Designing an antibody Fv against a Bacteroidota DUF1905 domain-containing protein

The most distinctive residue at this site is a loop tryptophan flanked by two glycines, with acidic and basic side chains close by. The target is a DUF1905 domain-containing protein from Bacteroidota. All structures and binding effects here are model predictions and shouldn't be taken as experimental findings.

Target: MYEFSAKVWQHTTPGGWYFVTLPQDMSKEIKLYFGKQEEGWGRMKVTALIDNYKWSSAIWFDSKSETYVLPVKAEVRKKFNIDANSEINIKLWV

Starting Fv: VH: EVQLVESGGGLVQPGGSLRLSCAASEFIFLFSYYSWVRQAPGKGLEWVSVIGYDGTIGYADSVKGRFTISRDNSKNTLYLQMNSLRAEDTGVYYCARFEFIEDDYWGQGTLVTVSS VL: DIQMTQSPSSLSASVGDRVTITCQASQDINDNLNWYQQKPGKAPKLLIFDATNLATGVPSRFSASGSGTDFTFTISSLQPEDIATYYCHQYSKYTETFGQGTRLEIK

Predicted complex (target, then binder):
Amino acid sequence: MYEFSAKVWQHTTPGGWYFVTLPQDMSKEIKLYFGKQEEGWGRMKVTALIDNYKWSSAIWFDSKSETYVLPVKAEVRKKFNIDANSEINIKLWV
Amino acid sequence: EVQLVESGGGLVQPGGSLRLSCAASEFIFLFSYYSWVRQAPGKGLEWVSVIGYDGTIGYADSVKGRFTISRDNSKNTLYLQMNSLRAEDTGVYYCARFEFIEDDYWGQGTLVTVSS
Amino acid sequence: DIQMTQSPSSLSASVGDRVTITCQASQDINDNLNWYQQKPGKAPKLLIFDATNLATGVPSRFSASGSGTDFTFTISSLQPEDIATYYCHQYSKYTETFGQGTRLEIK
Repeated sequence: MYEFSAKVWQHTTPGGWYFVTLPQDMSKEIKLYFGKQEEGWGRMKVTALIDNYKWSSAIWFDSKSETYVLPVKAEVRKKFNIDANSEINIKLWV
Repeated sequence: EVQLVESGGGLVQPGGSLRLSCAASEFIFLFSYYSWVRQAPGKGLEWVSVIGYDGTIGYADSVKGRFTISRDNSKNTLYLQMNSLRAEDTGVYYCARFEFIEDDYWGQGTLVTVSS
Repeated sequence: DIQMTQSPSSLSASVGDRVTITCQASQDINDNLNWYQQKPGKAPKLLIFDATNLATGVPSRFSASGSGTDFTFTISSLQPEDIATYYCHQYSKYTETFGQGTRLEIK
């Protein structure tokens, strides 16, 4: 189980998806210990939790920054009134 | 709303070539994988090819060496170059986007007919 | 390549019946399997993702189970609108495979 706080950012493409970036040290650890779990379509399946709300998701590794990113889907953003630059605390299970 | 629209299908003779396109109204290439899937008349679905954001490319054995998948991020467009076409390549060609576990998007398909 | 063997190839059942369709993978695909519904002239529609999870908006009469090599899809009480062809679809690595499909008809 991993826990972190991150600022939500929106991809620069108009209508782009919203993401959080995992801390680099955490990302490197996840890649080292769980990198073999990356499956079809380049994703590593995860369970994410904000407060009492769990959802199934995935993380993707950006090799340039050496960090994983987690999408924050519209359903979750509505539930917690999240927008760009919101800071959120997330629990993650690989 | 994300929409995928295939184009470039048509009638072509055996040994000929065709280039399919798949355009999106709101196209997000970040961390996405795209597949071409075909369906011969009255037959089941058959995976053809995949291209990922990370440069991953895969082909079904039946098309390897003859088909080339590519994408142009500046045009939000996915391509399938089909060479050395055979009768068994006849079918409706769908493009599909796989980004999240619960999200996939499919076009309506474009018909390719390979006959003499 | 991973082969997906889907059974049966066709099935006829009455409204209200429980319907079961199976898929078997030629090698372990973990839970990387989707179930699709396709009606004539339409693109496939996702029903079940990651072997067991209902896609958004899909009625609860649809369910699925399995992992590894053996997978089962169930309609608990068949409805007239469920007439379609159903496919399993594996995506465990960078290749994908569909089962050959199950055509479902109402008696």

H: and L: mark the antibody's heavy and light chains, each numbered sequentially, and unprefixed residues are the target's. That tryptophan is W41. Each mutant is built on the incumbent, the best design so far.

With L to W at position H:30, in CDR-H1, predicted binding parallels the incumbent's. Both side chains lie against H11, so the larger ring apparently finds little extra to grip.

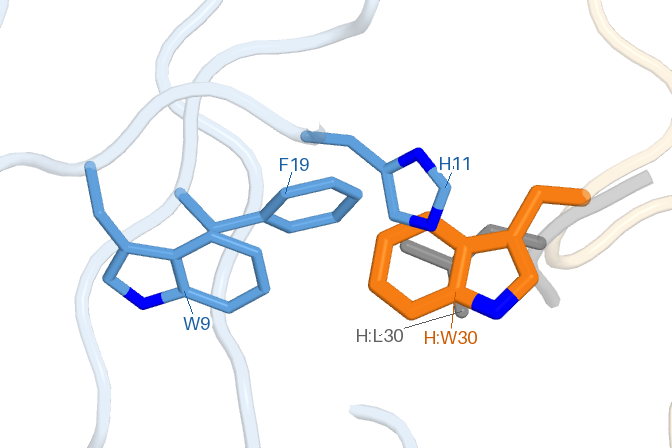
L to W at H:30 beside W9, H11 and F19, with the old side chain gray, the new one orange and target residues blue. The close-ups each come from a single predicted structure, whose polar contacts are dashed; a bond that most other predictions lack is treated as absent in the text.

F to A at H:100 plus S to Y at L:92 is predicted to be affinity-neutral. In CDR-H3, H:A100 gives up packing on W17 and P71 but meets R43, including through a backbone hydrogen bond. L:Y92 loses the serine's backbone bond to G40, while L:K93 gains one to the E38 backbone. Gains may offset losses.

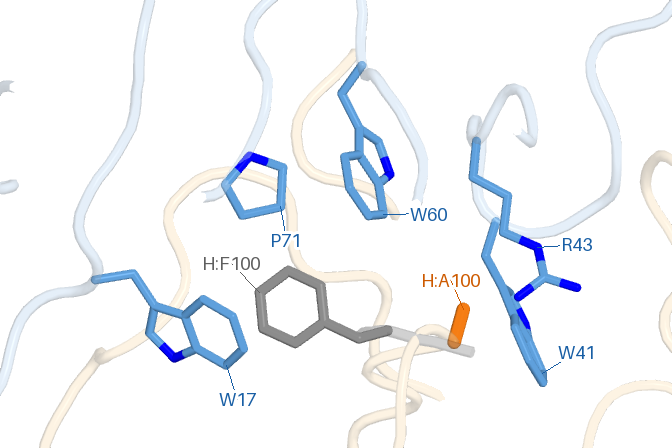
F to A at H:100, with W17, R43, W60 and P71.

Next come I to N at H:101 and Y to F at L:91. Predicted binding is enhanced, and this becomes the incumbent. H:N101 loses the contact with S57. In CDR-L3, L:F91 lacks the hydroxyl that bonded to R43, but covers G40 as well as W41. L:D31 and L:N32 now engage R43, plausibly replacing that bond, although L:N32 and L:D50 let go of K45. Neither edit can be credited alone.

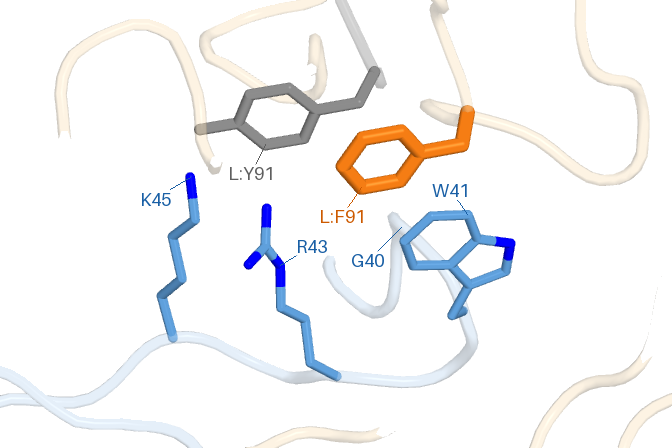
Y to F at L:91, with G40, W41, R43 and K45.

For F to E at H:31 with F to S at H:100, predicted affinity drops sharply, and no reliable complex is modelled. H:F31 had been lying on W60, D62 and V69, and H:F100 on W17 and W60. Losing both rings probably uncovers this greasy patch, and the glutamate could repel D62.

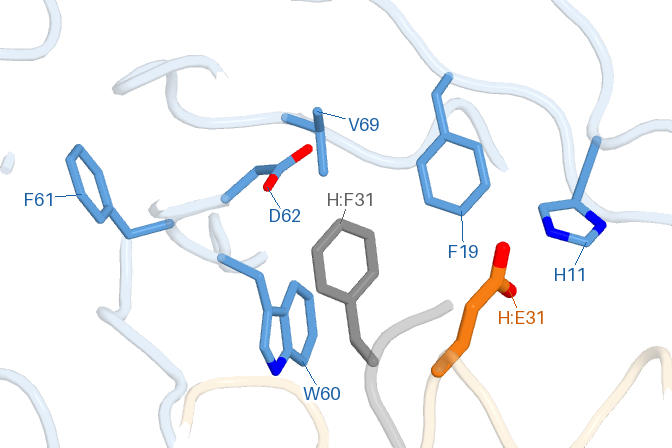
F to E at H:31, laid onto the earlier design's pose, with F19, W60, D62 and V69.

Take F to L at H:31, Y to V at H:53, N to M at H:101 and Y91's replacement F to L at L:91. The predicted consequence is a large loss, with no trustworthy pose. Three aromatics go at once: two from W60, including the tyrosine bonded to the F61 backbone, and one from W41. Hydrophobicity alone may not replace flat rings, but the blame can't be apportioned.

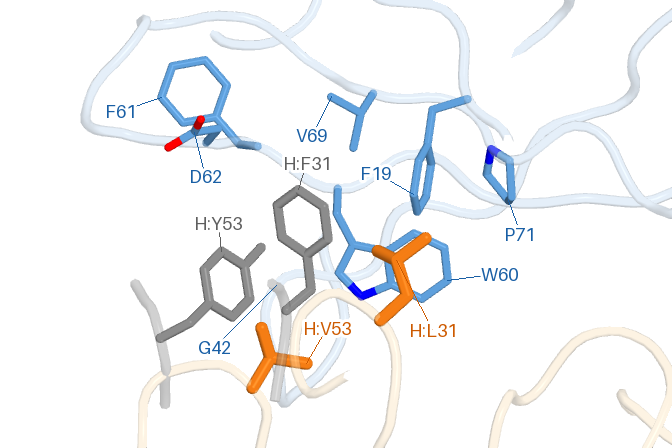
F to L at H:31 and Y to V at H:53, with W60, F61, D62 and V69.

After I to S at H:28 and F to N at H:98, the binder is expected to hold on more tightly, and both edits are kept. H:I28 only grazed H11, and the serine has no lasting contact. H:N98 still sits against W41, and H:D103 now meets W17. These modest shifts don't clearly explain the gain.

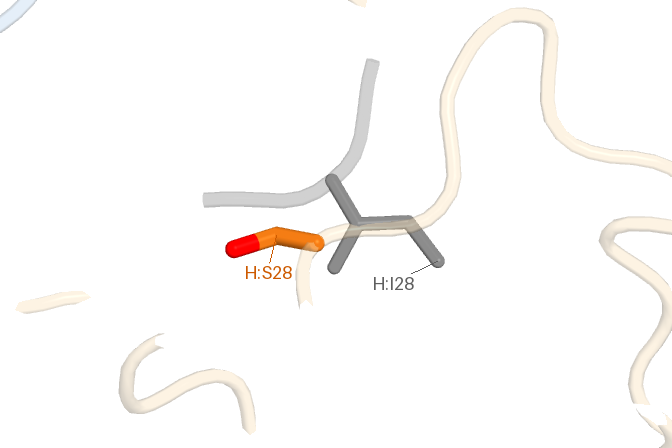
I to S at H:28, with no target residue near enough to draw.

F to V at H:100 with D to P at L:31 is predicted to underperform the incumbent badly, leaving no dependable pose. By now H:F100 spans W17, F19 and W60, which a short valine may struggle to reach. Proline, meanwhile, cannot make L:D31's salt bridges to R43 and K45.

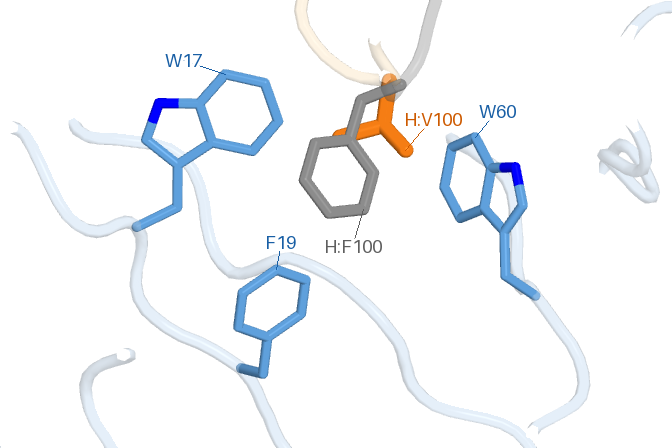
F to V at H:100, with W17, F19 and W60.

F to L at H:100, on its own, is predicted to enhance affinity and is carried forward. Leucine touches the same W17, F19 and W60, and H:F31 gains contact with F19. This aromatic cluster evidently doesn't require a ring, and leucine may simply fit it more comfortably.

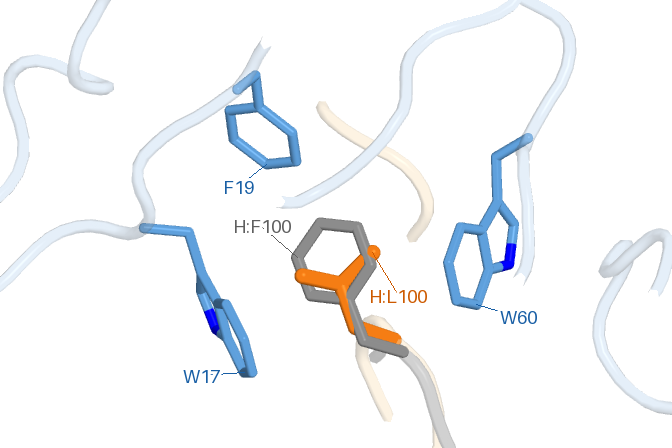
F to L at H:100, with W17, F19 and W60.

Here the edits are F to P at H:31 and L to I at H:100. Predicted binding is greatly diminished, and the pose is uncertain. Proline removes the ring covering F19, W60, D62 and V69, while isoleucine branches closer to the backbone than leucine. Either could spoil the fit.

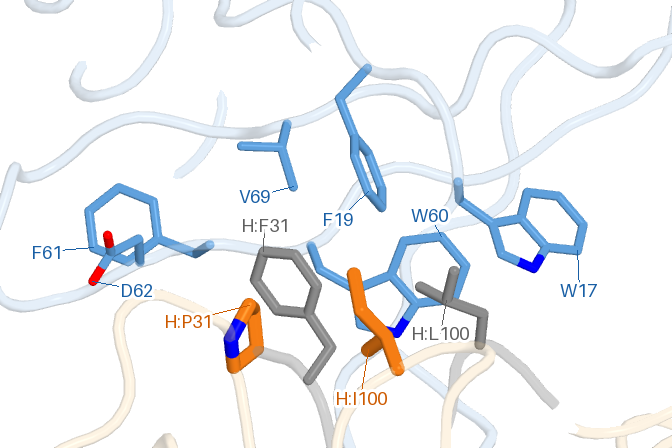
F to P at H:31 and L to I at H:100, with W17, F19, W60 and V69.

For L to Y at H:30 with F to H at H:31, predicted affinity decreases. Tyrosine keeps the leucine's current partners, W9, H11 and F19. Histidine holds only W60, losing F19, D62 and V69, which makes that smaller, more polar ring the likelier culprit.

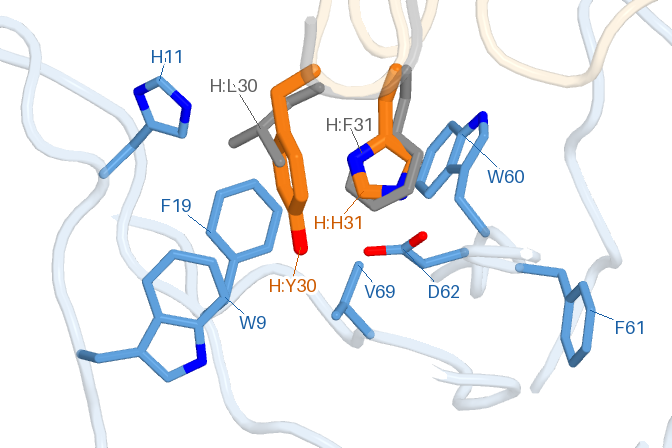
L to Y at H:30 and F to H at H:31, with H11, F19, W60 and V69.

L to N at H:100 and D to S at L:50 bring a large predicted loss. Asparagine retains W17 and W60 but leaves F19, and puts an amide among aromatics. In CDR-L2, serine offers R43 a hydrogen bond where there was a salt bridge. Both plausibly cost something.

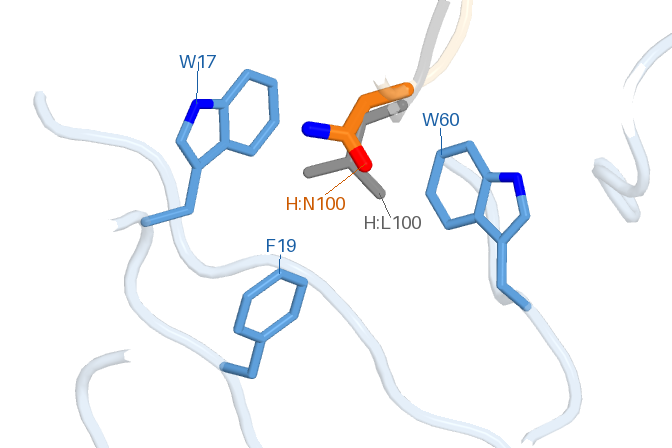
L to N at H:100, with W17, F19 and W60.

After L to A at H:100 alone, the modelled grip is far looser. Alanine reaches W60 but not W17 or F19, so it probably leaves a gap. The earlier alanine mutant broke even, but it had different surroundings, a second edit and a new contact with R43. A tolerated edit need not stay tolerated as the interface changes.

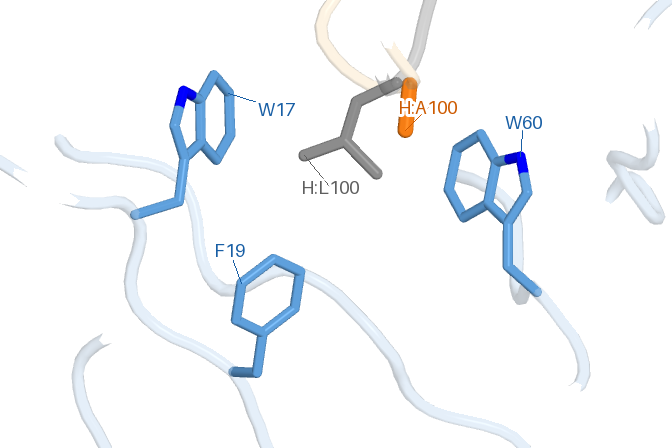
L to A at H:100, with W17, F19 and W60.

D to N at H:103 with N to H at L:30 is predicted to outperform the incumbent, and replaces it. H:N103 stays against W17 without the aspartate's hydrogen bond. L:H30 keeps the bond to E39 and adds packing there, which may help. CDR-H1 also shifts: H:F29 takes over F19 from H:F31, and H:L30 moves from W9 and H11 to D62.

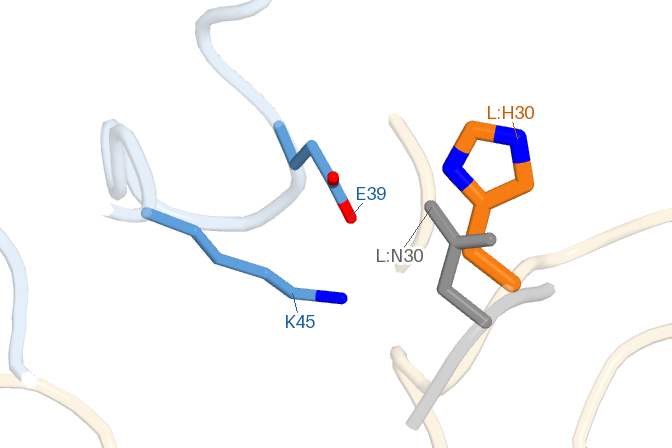
N to H at L:30, with E39 and K45.

F to K at H:31 plus L to I at H:100 is predicted to reduce affinity severely, with no convincing pose. Lysine might in principle pair with D62, but it is a poor substitute for a ring on W60 and V69. With isoleucine also present, the causes can't be separated.

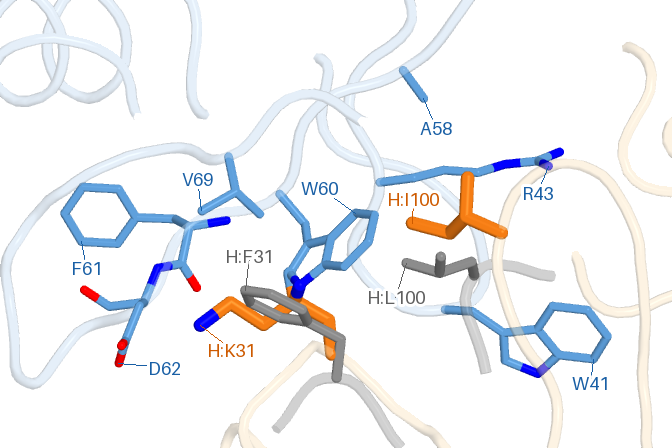
F to K at H:31 and L to I at H:100, with W60, D62 and V69.

Now consider L to D at H:30 and Y to W at H:53. Predicted binding is diminished. The aspartate leaves D62, perhaps repelled, and just brushes H11. In CDR-H2, tryptophan rests on F61 and D62 in place of W60, while H:F31 trades D62 for F19. The larger ring may fit less well.

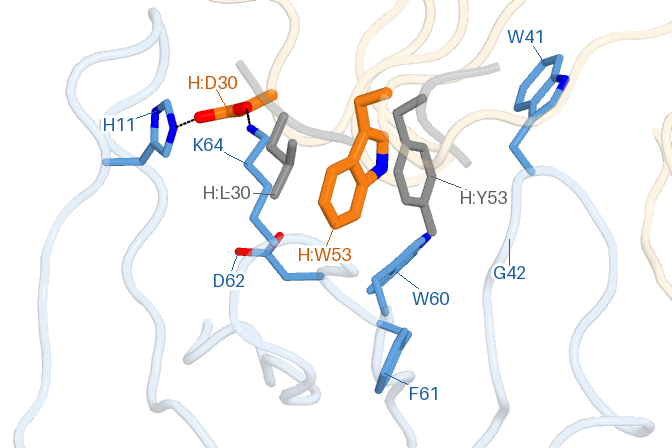
L to D at H:30 and Y to W at H:53, with H11, W60, F61 and D62.

For F to P at H:31, Y to R at H:53, D to A at L:31 and S to R at L:92, predicted affinity falls steeply. The arginines form salt bridges, H:R53 with D62 and L:R92 with E39. But proline touches only F19 and W60, alanine abandons R43 and K45, and H:E102 loses K73. The new charge pairs apparently can't cover those losses.

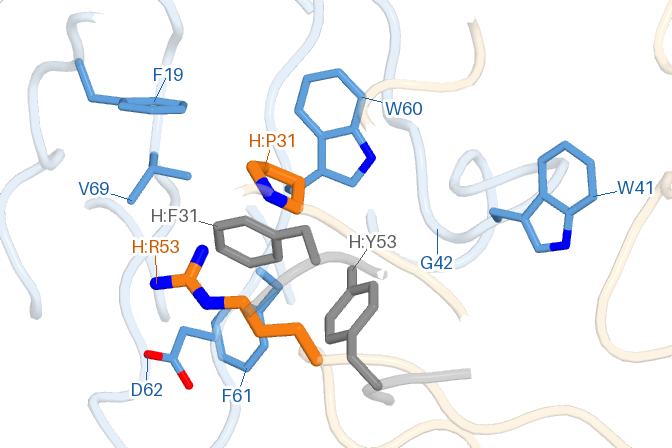
F to P at H:31 and Y to R at H:53, with F19, W60, D62 and V69.

L to Q at H:30 and D to N at H:54 make no real predicted difference. Glutamine swaps packing on D62 for a hydrogen bond to H11. H:D54 only skimmed G42, whereas asparagine bonds to S63 and the F61 backbone. Such bonds may do little more than replace bonds to water.

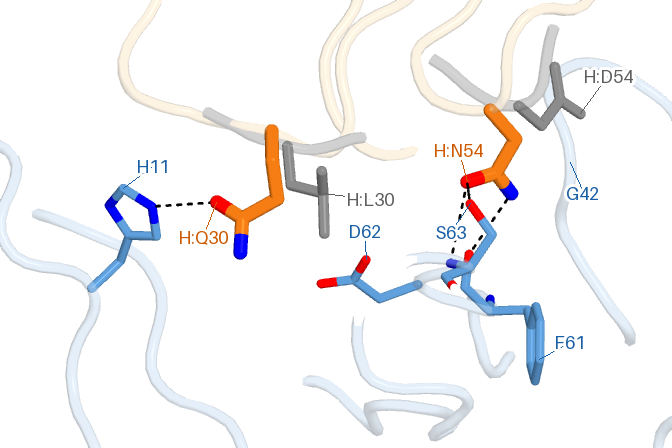
L to Q at H:30 and D to N at H:54, with H11, F61 and S63.

After L to M at H:100, H to S at L:30, S to Y at L:92 and T to P at L:95, the binder is predicted to hold on more tightly, and all four are kept. Flexible methionine retains W17, F19 and W60. L:S30 switches from E39 to a hydrogen bond with K45, while L:Y92 packs against E39, which the serine hardly reached. L:P95, like the threonine, has no steady contact, and H:Y53 comes off W60. No single edit can claim the gain.

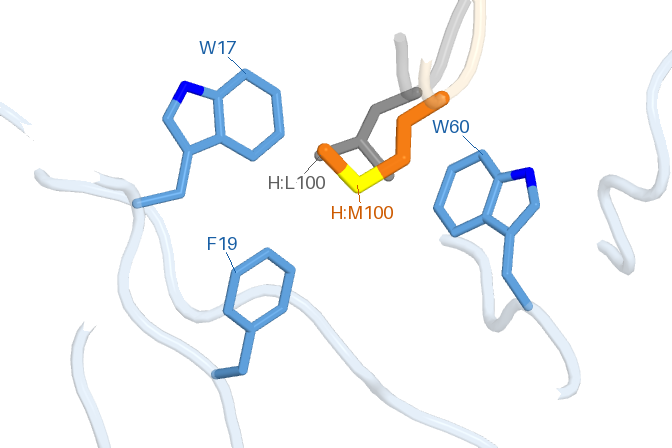
L to M at H:100, with W17, F19 and W60.

That mutant is the best overall, with a confidently modelled interface and predicted binding far better than the start.

Final Fv: VH: EVQLVESGGGLVQPGGSLRLSCAASEFSFLFSYYSWVRQAPGKGLEWVSVIGYDGTIGYADSVKGRFTISRDNSKNTLYLQMNSLRAEDTGVYYCARNEMNENDYWGQGTLVTVSS VL: DIQMTQSPSSLSASVGDRVTITCQASQDISDNLNWYQQKPGKAPKLLIFDATNLATGVPSRFSASGSGTDFTFTISSLQPEDIATYYCHQFYKYPETFGQGTRLEIK

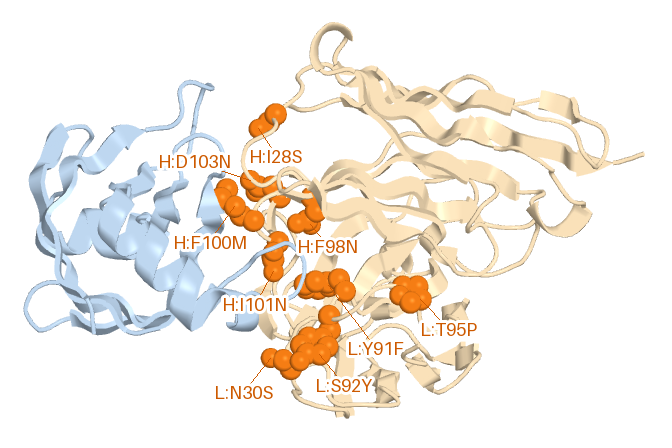
The final complex, target pale blue and binder pale orange, with side chains that differ from the start as orange spheres.

So what does this target want? The predictions favor hydrophobic cover on W17, F19 and W60 from leucine or methionine at H:100, alongside phenylalanine at H:31 on W60 and V69. Every mutant replacing H:F31 does worse, though each carries other edits. Around W41 they favor a cradle of H:Y33, H:N98, L:H89, L:F91 and L:E96, the last supplying a hydrogen bond.

They also favor keeping acids opposite the basic residues: L:D31 for R43 and K45, L:D50 for R43, and H:E102 for K73. L:N32 and L:Y92 attend to E39, and H:Y53 bonds to the F61 backbone, while H:30 is fairly permissive. Avoid alanine at H:100 once it spans the aromatic cluster, and be wary of polar or beta-branched residues there, although those appear only in combinations. Above all, the predictions discourage giving up aromatic packing and established salt bridges in exchange for new polar contacts.